A binding site built from helices, with hydrophobic side chains set among charged and amide groups, poses a double problem: a binder must cover the nonpolar surface while leaving the polar groups either solvated or suitably paired. The site considered here belongs to an outer membrane protein chaperone from Sutterellaceae, and the binder is a 116-residue nanobody.

The target sequence, which may represent a single domain, is: MKKNVFTKAILAATAAVAIACTSPAYAAPDAAPKIGVVSLERVLHDSAPAKAATEKLQKEFARRKADIDKQAADFKARADAFQKNAPAMSQNQRLNEQRDLAEAERALNREQRAFREELGQRQNEEIQIVIARANQVIQDLARRENYDLIVQDAVYVSPRVDITDKVLKALK

The starting nanobody is: EVQLQASGGGLVQAGGSLRLSCAASRSISGMDFAGWYRQAPGKQRELVASILRLGITNYPDSVKGRFAISRDNAENTVYLQMNSLKPEDTAVYYCNTEGRDGTEFWGQGTQVTVSS

A model of the two together, with the target as the first chain:
Amino acid sequence: MKKNVFTKAILAATAAVAIACTSPAYAAPDAAPKIGVVSLERVLHDSAPAKAATEKLQKEFARRKADIDKQAADFKARADAFQKNAPAMSQNQRLNEQRDLAEAERALNREQRAFREELGQRQNEEIQIVIARANQVIQDLARRENYDLIVQDAVYVSPRVDITDKVLKALK
Amino acid sequence: EVQLQASGGGLVQAGGSLRLSCAASRSISGMDFAGWYRQAPGKQRELVASILRLGITNYPDSVKGRFAISRDNAENTVYLQMNSLKPEDTAVYYCNTEGRDGTEFWGQGTQVTVSS
């Protein structure tokens, strides 16, 4: 019966197709994934862009820091002088100076708080710029060196997978 | 809850040195601010050193060049190195950290006494 011959031919064709299917399957790469880990804290402290951001912020706030430091020194000197001179002052002189010192102290505290808050905001902006630049460098590195995955801020990093020094070098 | 433990205070002669430590009970890595304050009797608490996340330090003129703040994230510790101490540096010293959400944590004070 010709049906048995067709069945044998179909099985032979099926076997050839099975061989072809297994060829693509085992052609997949067997190499372990190439993984890198980057320390964000090291990028923010050691990279050339992070150091440049630090210098930029210090220059940007230098005058205001100097003005606040002078106000603090002037307040301290005035408070110390009052402490020394109070026994020889009249009651009205003491009351007036105590009020003036309290007002100066409040003004100094407001200036110090505003300075800290504004510097913190500017720091966060500069940190975001450094991170964005680092991410571009990391993506370029991943393409050139065929990394499958690069992660940040791992709980544990062996020296073999730590690419932070490569990233720092590429950032300058 | 974050707990800060300040230590390293004591009695020292003028011109001497002390190193204060502020150990945190939990990780303070990535804290936006860490600082040391001091308060003498009858005076307002004043900042004497601070360090930001980028490592920017700040000192008032009264201690600039004599005090140095540093942070060790691996040890969860903030240090204050105090050199060339003067009798006017006598105070209780407090450490403080601030997180991104503005939450402040304060250590108990450590007494520093500088004799003439």
């Amino acid at each position: 019966m010709k049906k048995n011959v067709f069945t044998k031919a179909i099985l032979a064709a099926t076997a050839a197709v099975a061989i072809a299917c297994t060829s693509p399957a085992y052609a997949a790469p067997d190499a372990a994934p190439k993984i890198g880990v980057v320390s964000l804290e090291r990028v923010l402290h050691d990279s050339a862009p992070a150091k440049a951001a630090t210098e930029k912020l210090q220059k940007e706030f230098a005058r205001r820091k100097a003005d606040i430091d002078k106000q603090a020194a002037d307040f301290k000197a005035r408070a110390d002088a009052f402490q020394k001179n109070a026994p020889a002052m009249s009651q009205n002189q003491r009351l007036n100076e105590q009020r003036d010192l309290a007002e100066a102290e409040r003004a100094l505290n407001r200036e110090q708080r505003a300075f800290r808050e504004e510097l913190g905001q500017r720091q966060n902006e500069e940190i975001q710029i450094v991170i964005a630049r680092a991410n571009q460098v990391i993506q370029d590195l991943a393409r050139r060196e065929n990394y499958d995955l690069i992660v940040q801020d791992a709980v544990y990093v062996s020296p073999r997978v730590d690419i932070t020094d490569k990233v720092l070098k590429a950032l300058k | 809850e974050v707990q800060l433990q300040a230590s390293g205070g004591g009695l020292v002669q003028a011109g001497g040195s002390l190193r204060l430590s502020c150990a945190a009970s939990r990780s303070i890595s990535g804290m936006d601010f860490a600082g040391w304050y001091r308060q003498a009797p009858g005076k307002q608490r004043e900042l004497v050193a601070s360090i930001l996340r980028l490592g920017i330090t700040n000192y008032p003129d009264s201690v600039k060049g004599r005090f140095a703040i540093s942070r060790d994230n691996a040890e969860n510790t903030v240090y204050l190195q105090m050199n060339s101490l003067k009798p006017e540096d006598t105070a209780v010293y407090y450490c403080n950290t601030e997180g991104r959400d503005g939450t402040e944590f304060w250590g108990q004070g450590t007494q520093v006494t500088v004799s003439s």

All structures and binding outcomes described here are computed rather than measured. Numbering is sequential along each chain and follows no antibody scheme. Mutations are always in the binder, and each mutant is compared with the template, the best design up to that point.

The first mutant is Leu52→Thr/Arg100→Lys. In the starting design, Leu52 of CDR2 rests against target Leu119, while Arg100 of CDR3 has no persistent partner. The mutant is predicted to bind more tightly and becomes the template. Thr52 keeps the Leu119 contact and hydrogen-bonds to target Gln123, and Lys100 meets target Asn124. Elsewhere, binder Asp32 gains a backbone hydrogen bond to Gln123 and binder Phe33 reaches target Leu119 and Gly120, although framework Lys43 loses its salt bridge to target Asp80. Better pairing of Gln123 may contribute, but the two mutations cannot be separated.

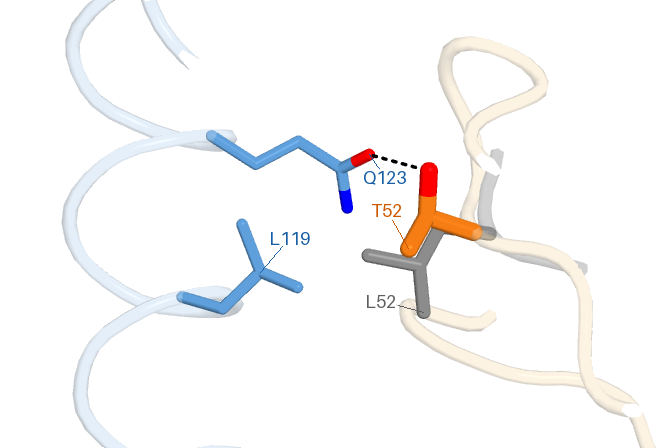
Leu52→Thr beside target Leu119 and Gln123, with the old side chain in gray, the new one in orange and target residues in blue. In every panel, a dashed line is a polar contact in that particular model; a bond that most other predictions lack is treated as absent in the text.

Phe33→Leu/Lys100→Asp replaces the CDR1 ring lying across target Arg116, Leu119 and Gly120, and reverses the charge beside target Asn124. Predicted affinity is far lower, and no reliable binding mode emerges. Either the loss of the flat ring or the added acid could be responsible.

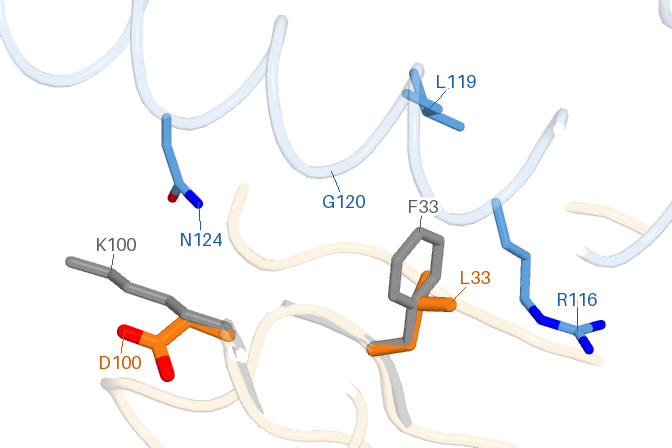
Phe33→Leu/Lys100→Asp superimposed on the template pose, with target Arg116, Leu119, Gly120 and Asn124.

Thr52→Pro/Leu54→Met alters two CDR2 residues. Thr52 touches target Leu119 and bonds to Gln123, while Leu54 lies against target Gln123 and Ile127 and makes a backbone hydrogen bond to the former. The pair is expected to hurt severely, and the nanobody cannot be placed with confidence. Proline removes a hydroxyl and may distort the loop, though methionine could share the blame.

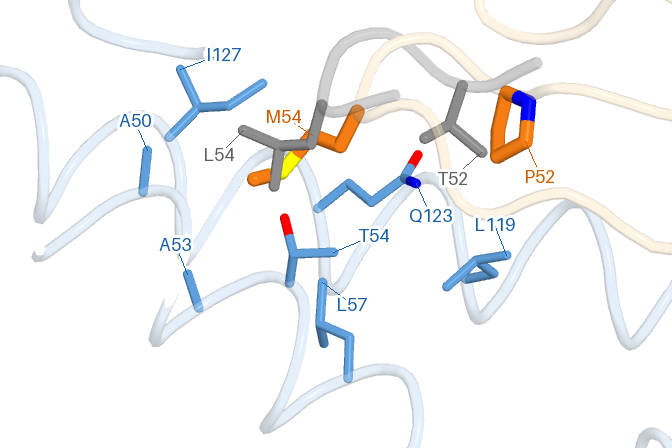
Thr52→Pro/Leu54→Met with target residues including Leu57, Leu119, Gln123 and Ile127.

In Phe33→Ile/Leu54→Glu, the ring over target Arg116, Leu119 and Gly120 becomes aliphatic, and the leucine against target Gln123 and Ile127 becomes an acid. Predicted affinity decreases sharply, leaving no trustworthy model of the complex. Burying a carboxylate beside Ile127 would plausibly be costly, as might removing the ring.

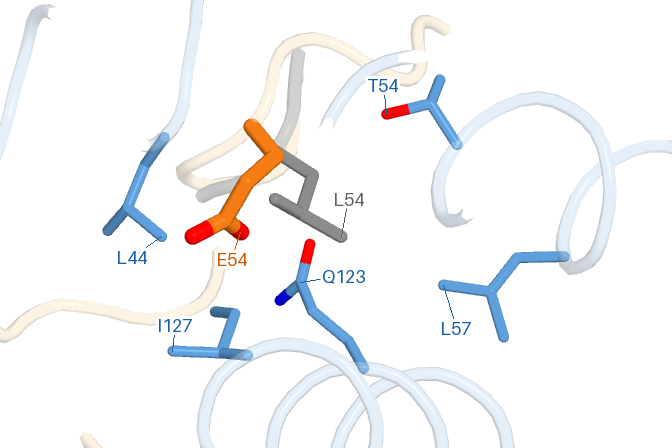
Leu54→Glu overlaid on the template pose, with target Leu44, Leu57, Gln123 and Ile127.

Asn58→Phe exchanges a CDR2 amide that touches and hydrogen-bonds to target Lys65. This mutant is predicted to bind much more tightly and is adopted as the template. The ring gives up the hydrogen bond but stays against Lys65 and extends to target Phe115 and Leu119. Covering this hydrophobic patch is probably worth more than a polar bond for which water competes.

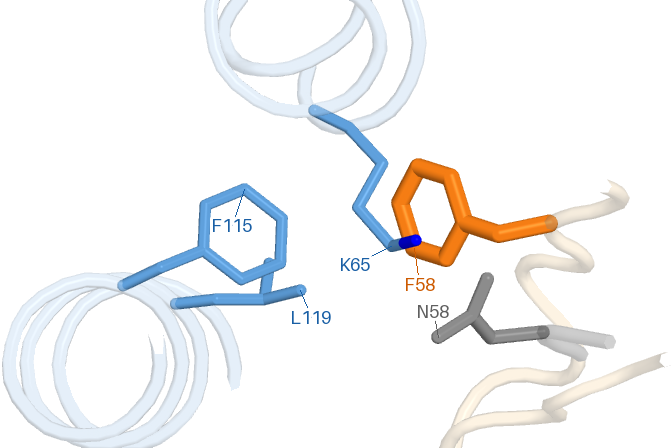
Asn58→Phe with target Lys65, Phe115 and Leu119.

Thr52→Ile changes only the residue that hydrogen-bonds to target Gln123. Predicted affinity is much lower, and no dependable pose is found. The lost hydroxyl probably matters, but the starting design forms an interface with leucine here, so the bulk of isoleucine close to the backbone may also fit poorly.

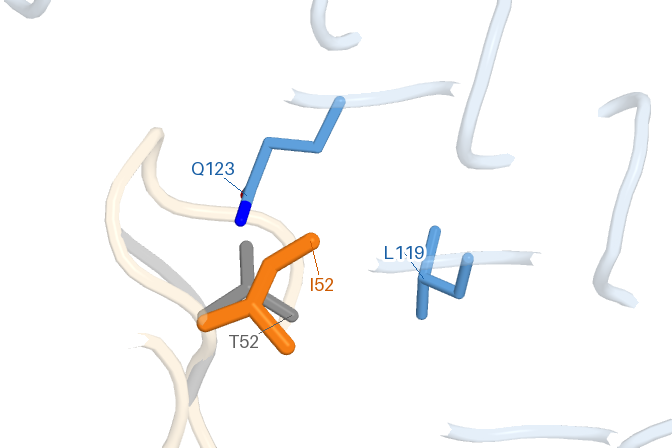
Thr52→Ile placed on the template pose, with target Leu119 and Gln123.

Gly55→Ala/Phe58→Met adds a methyl where CDR2 grazes target His45 and replaces the ring against target Lys65, Phe115 and Leu119. Predicted affinity is essentially unchanged, so the template stands. Ala55 remains marginal and Met58 reaches the same partners as phenylalanine, suggesting that a flexible hydrophobic chain can also serve this patch.

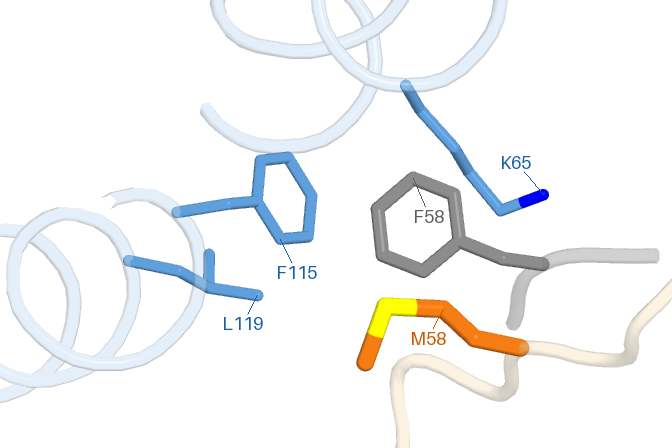
Phe58→Met with target Lys65, Phe115 and Leu119.

Ser29→Tyr/Leu54→Ala enlarges a CDR1 residue at the edge of target Glu41 and shortens the leucine on target Gln123 and Ile127. The mutant is predicted to bind far more weakly. It adopts a different pose, in which Ala54 meets target Phe75 and forms a backbone hydrogen bond to Glu105, while Tyr29 has no stable contact. Loss of a leucine anchor could explain the move, although an effect of tyrosine is not excluded.

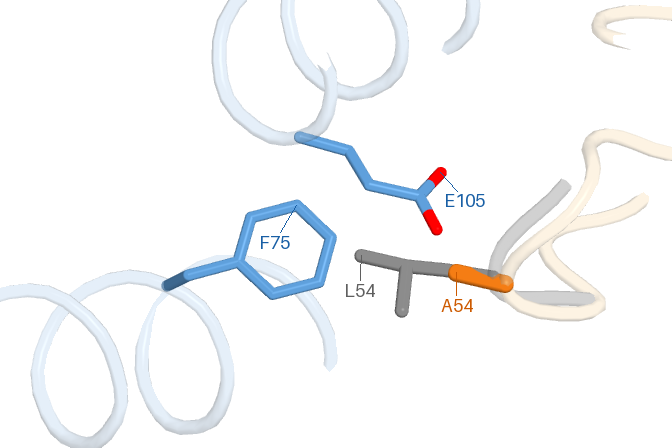
Leu54→Ala with target Phe75 and Glu105, the template being superimposed on the new pose.

Leu54→Asn/Phe58→Met combines a change against target Gln123 and Ile127 with one against target Lys65, Phe115 and Leu119. Predicted affinity decreases steeply, and the binding geometry is uncertain. Since Met58 is tolerated alongside Ala55, the likelier cause is the polar asparagine on a largely nonpolar surface.

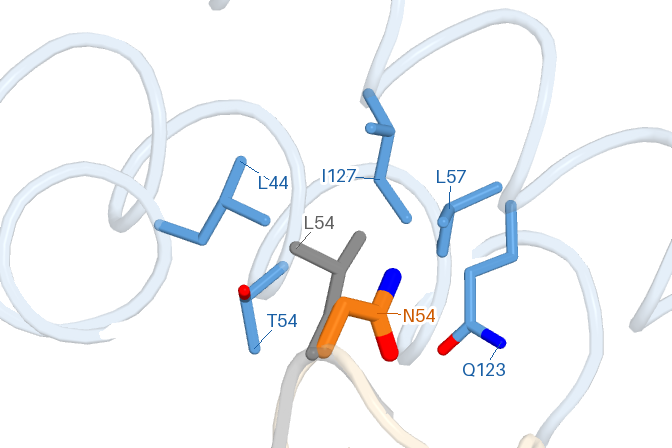
Leu54→Asn overlaid on the template pose, with target Leu44, Leu57, Gln123 and Ile127.

Lys100→Gln removes the charge from a residue that, in this template, only brushes target Asn124. The mutation is expected neither to help nor to hurt, and lysine is retained. Glutamine makes the same glancing contact, so a positive charge appears dispensable here.

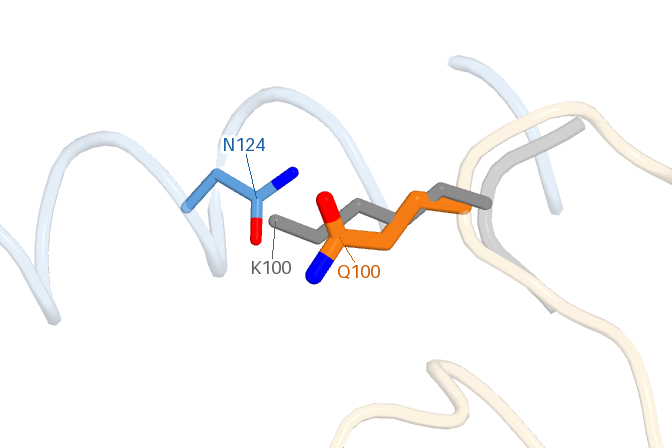
Lys100→Gln beside target Asn124.

Asp32→Asn/Glu98→Val removes two acids: Asp32 in CDR1 lies at the fringe of target Gly120 and Gln123, and Glu98 in CDR3 rests on target Arg116 and forms a salt bridge with it. Predicted affinity increases, and both mutations enter the template. Asn32 makes a backbone hydrogen bond to Gln123, Val98 stays against Arg116, and binder Glu104 takes over the salt bridge. The arginine may benefit from having both a nonpolar neighbour and a counter-charge, but neither mutation can be credited alone.

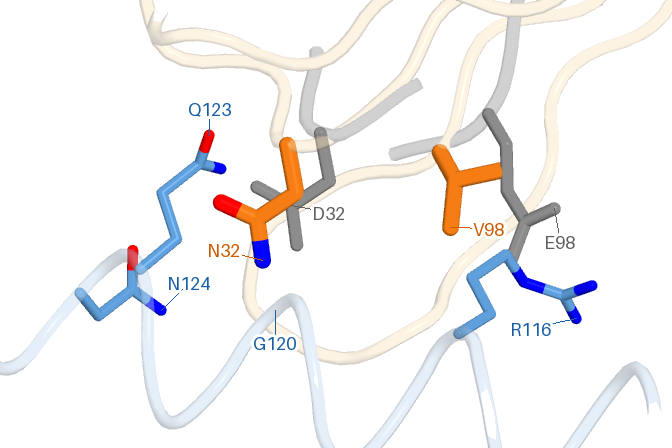
Asp32→Asn/Glu98→Val with target Arg116, Gly120, Gln123 and Asn124.

Thr52→Gly/Leu54→Ile deletes the side chain bonded to target Gln123 and reshapes the leucine that now contacts target Leu44, Gln123 and Ile127. This mutant is predicted to bind more weakly. In its altered pose, Ile54 lies against target Leu40, Leu44 and Ile127, Gly52 makes only faint contact, and neither position hydrogen-bonds to Gln123. Hydrophobic contact alone seems insufficient to hold the loop in register.

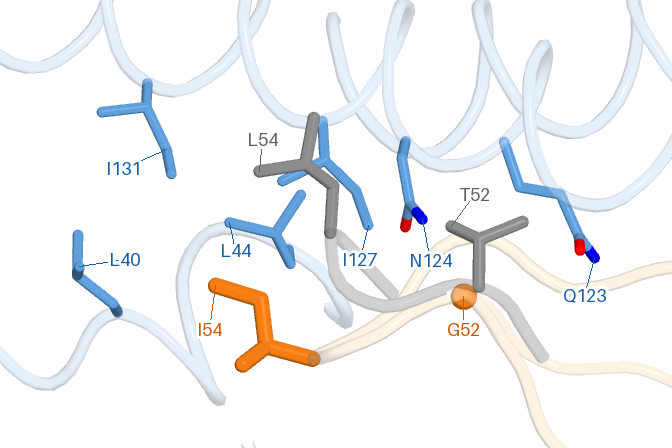
Thr52→Gly/Leu54→Ile with target Leu40, Leu44, Gln123 and Ile127, the template being overlaid on the new pose.

Arg53→Leu replaces a CDR2 residue that forms a salt bridge with target Glu41, leans on Ile127 and makes a backbone hydrogen bond to Gln123. Predicted affinity is about the same, and arginine stays. Leucine preserves the latter two interactions and adds a backbone hydrogen bond to target His45, while binder Gly42 and Lys100 gain hydrogen bonds to target Gln83 and Asn124, respectively. The salt bridge apparently contributes little, or these gains offset its loss.

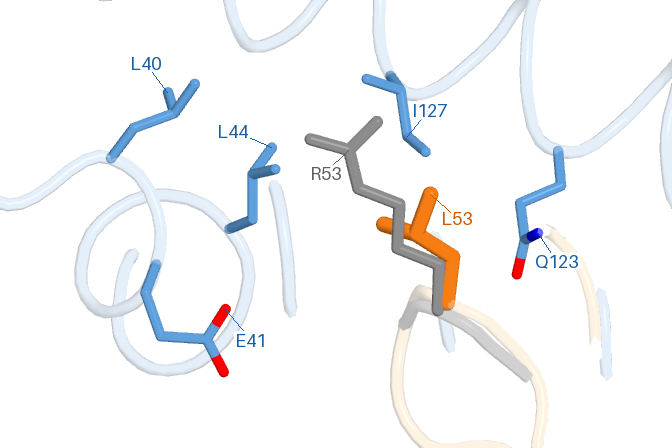
Arg53→Leu with target Glu41, Leu44, Gln123 and Ile127.

Ile56→Leu moves the branch point of a CDR2 side chain seated against target Thr54, Leu57 and Gln58. The change is expected to hurt. Leucine touches the same residues, so the contacts do not explain the result; a subtler difference in shape may be involved.

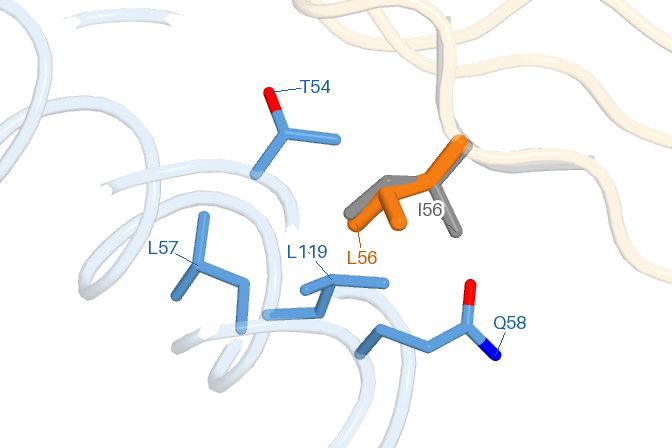
Ile56→Leu with target Thr54, Leu57, Gln58 and Leu119.

Phe58→Tyr adds a hydroxyl to the ring that covers target Lys65, Phe115 and Leu119. Predicted affinity holds steady, and the template keeps phenylalanine. Tyrosine has the same partners, consistent with nonpolar bulk being what matters.

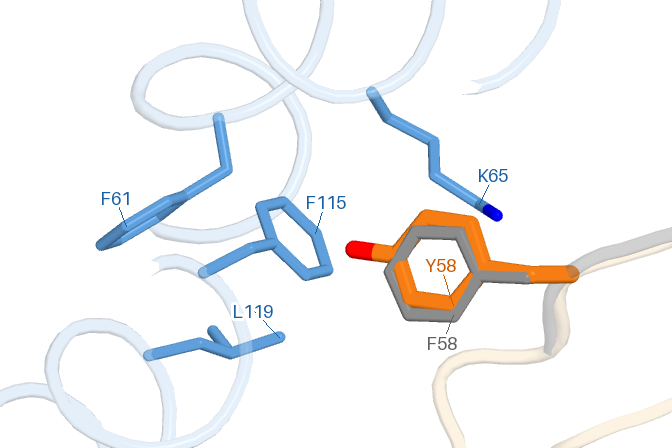
Phe58→Tyr with target Phe61, Lys65, Phe115 and Leu119.

Arg53→Asp reverses the charge of the residue paired with target Glu41 and in contact with Gln123 and Ile127. The mutant is predicted to bind much more weakly. The pose shifts, although Asp53 still touches Ile127 and makes backbone hydrogen bonds to target His45 and Gln123. Because leucine forgoes the salt bridge without penalty, repulsion from Glu41 or the cost of desolvating a short acid is the likelier explanation.

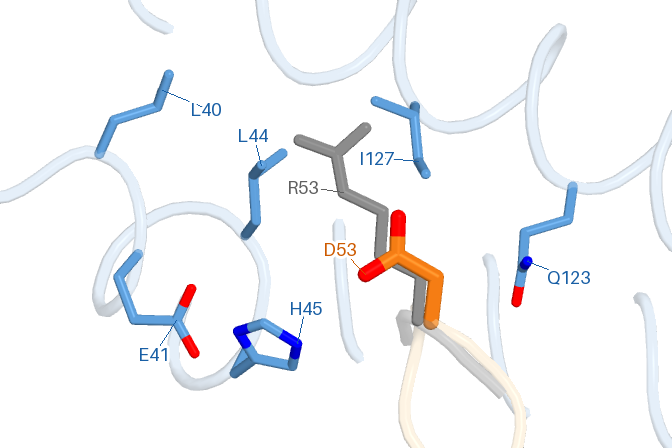
Arg53→Asp with target Glu41, His45, Gln123 and Ile127.

Arg53→Tyr/Phe58→Ser replaces both the partner of target Glu41 and the ring on target Lys65, Phe115 and Leu119. Predicted affinity is lower. Tyr53 lies against target Leu44, His45 and Ile127, with backbone hydrogen bonds to His45 and Gln123, whereas Ser58 scarcely reaches target Lys65 and Asp69. Uncovering the hydrophobic patch is the probable cost, though serine is not tested alone.

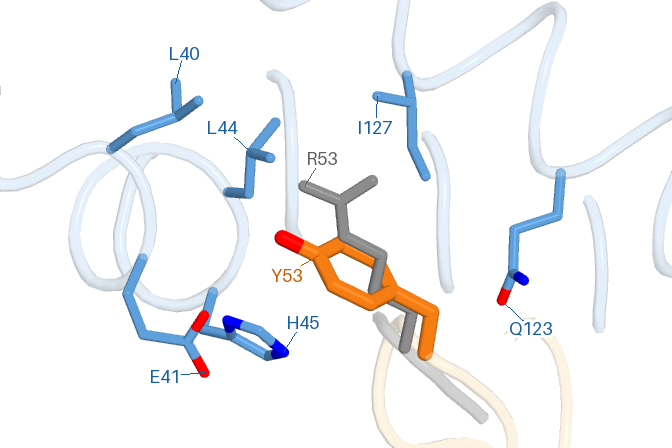
Arg53→Tyr with target Glu41, Leu44, His45, Gln123 and Ile127.

Phe33→Asn puts a small amide in place of the ring spanning target Arg116, Leu119 and Gly120. Predicted affinity decreases. Asn33 makes no lasting contact, which suggests that it is too short and polar to cover this stretch of helix.

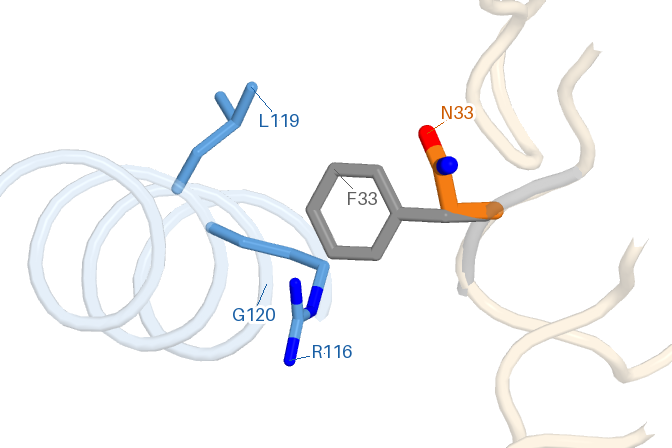
Phe33→Asn with target Arg116, Leu119 and Gly120.

The best design overall carries Asp32→Asn/Leu52→Thr/Asn58→Phe/Glu98→Val/Arg100→Lys. It is predicted to bind far more tightly than the starting nanobody, and its interface is modelled with confidence.

Its sequence is: EVQLQASGGGLVQAGGSLRLSCAASRSISGMNFAGWYRQAPGKQRELVASITRLGITFYPDSVKGRFAISRDNAENTVYLQMNSLKPEDTAVYYCNTVGKDGTEFWGQGTQVTVSS

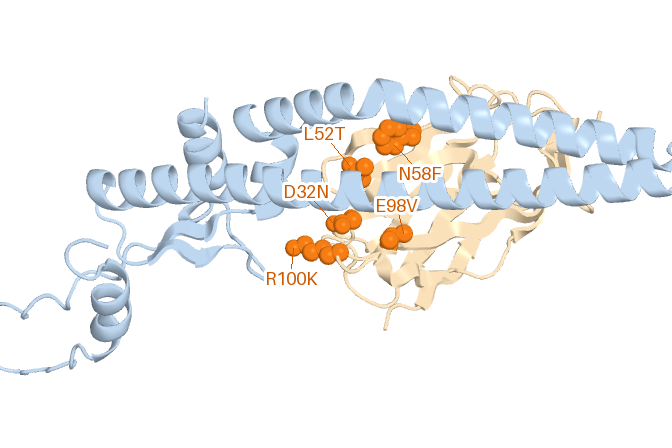
The final complex, with the target in pale blue, the binder in pale orange and side chains that differ from the start as orange spheres.

Taken together, the predictions favor a binder whose interface is carried chiefly by CDR2. Position 58 calls for a large, mostly nonpolar side chain against target Lys65, Phe115 and Leu119, a role filled by phenylalanine, tyrosine and apparently methionine. Binder Thr52 supplies a small hydrogen-bonding partner for target Gln123, and isoleucine is preferred to leucine at binder position 56. Binder Leu54 is best kept against target Leu44, Gln123 and Ile127, since every mutant that replaces it has lower predicted affinity, although each also carries a second mutation. Outside CDR2, the favored arrangement surrounds target Arg116 with binder Phe33, Val98 and Glu104, with Asn32 bonding to Gln123. Binder positions 53 and 100 are more permissive, accepting leucine and glutamine respectively. The predictions argue against an acid at binder position 53, isoleucine at 52 and asparagine at 33 or 58, and, less directly, against small or polar residues at 54 and proline or glycine at 52.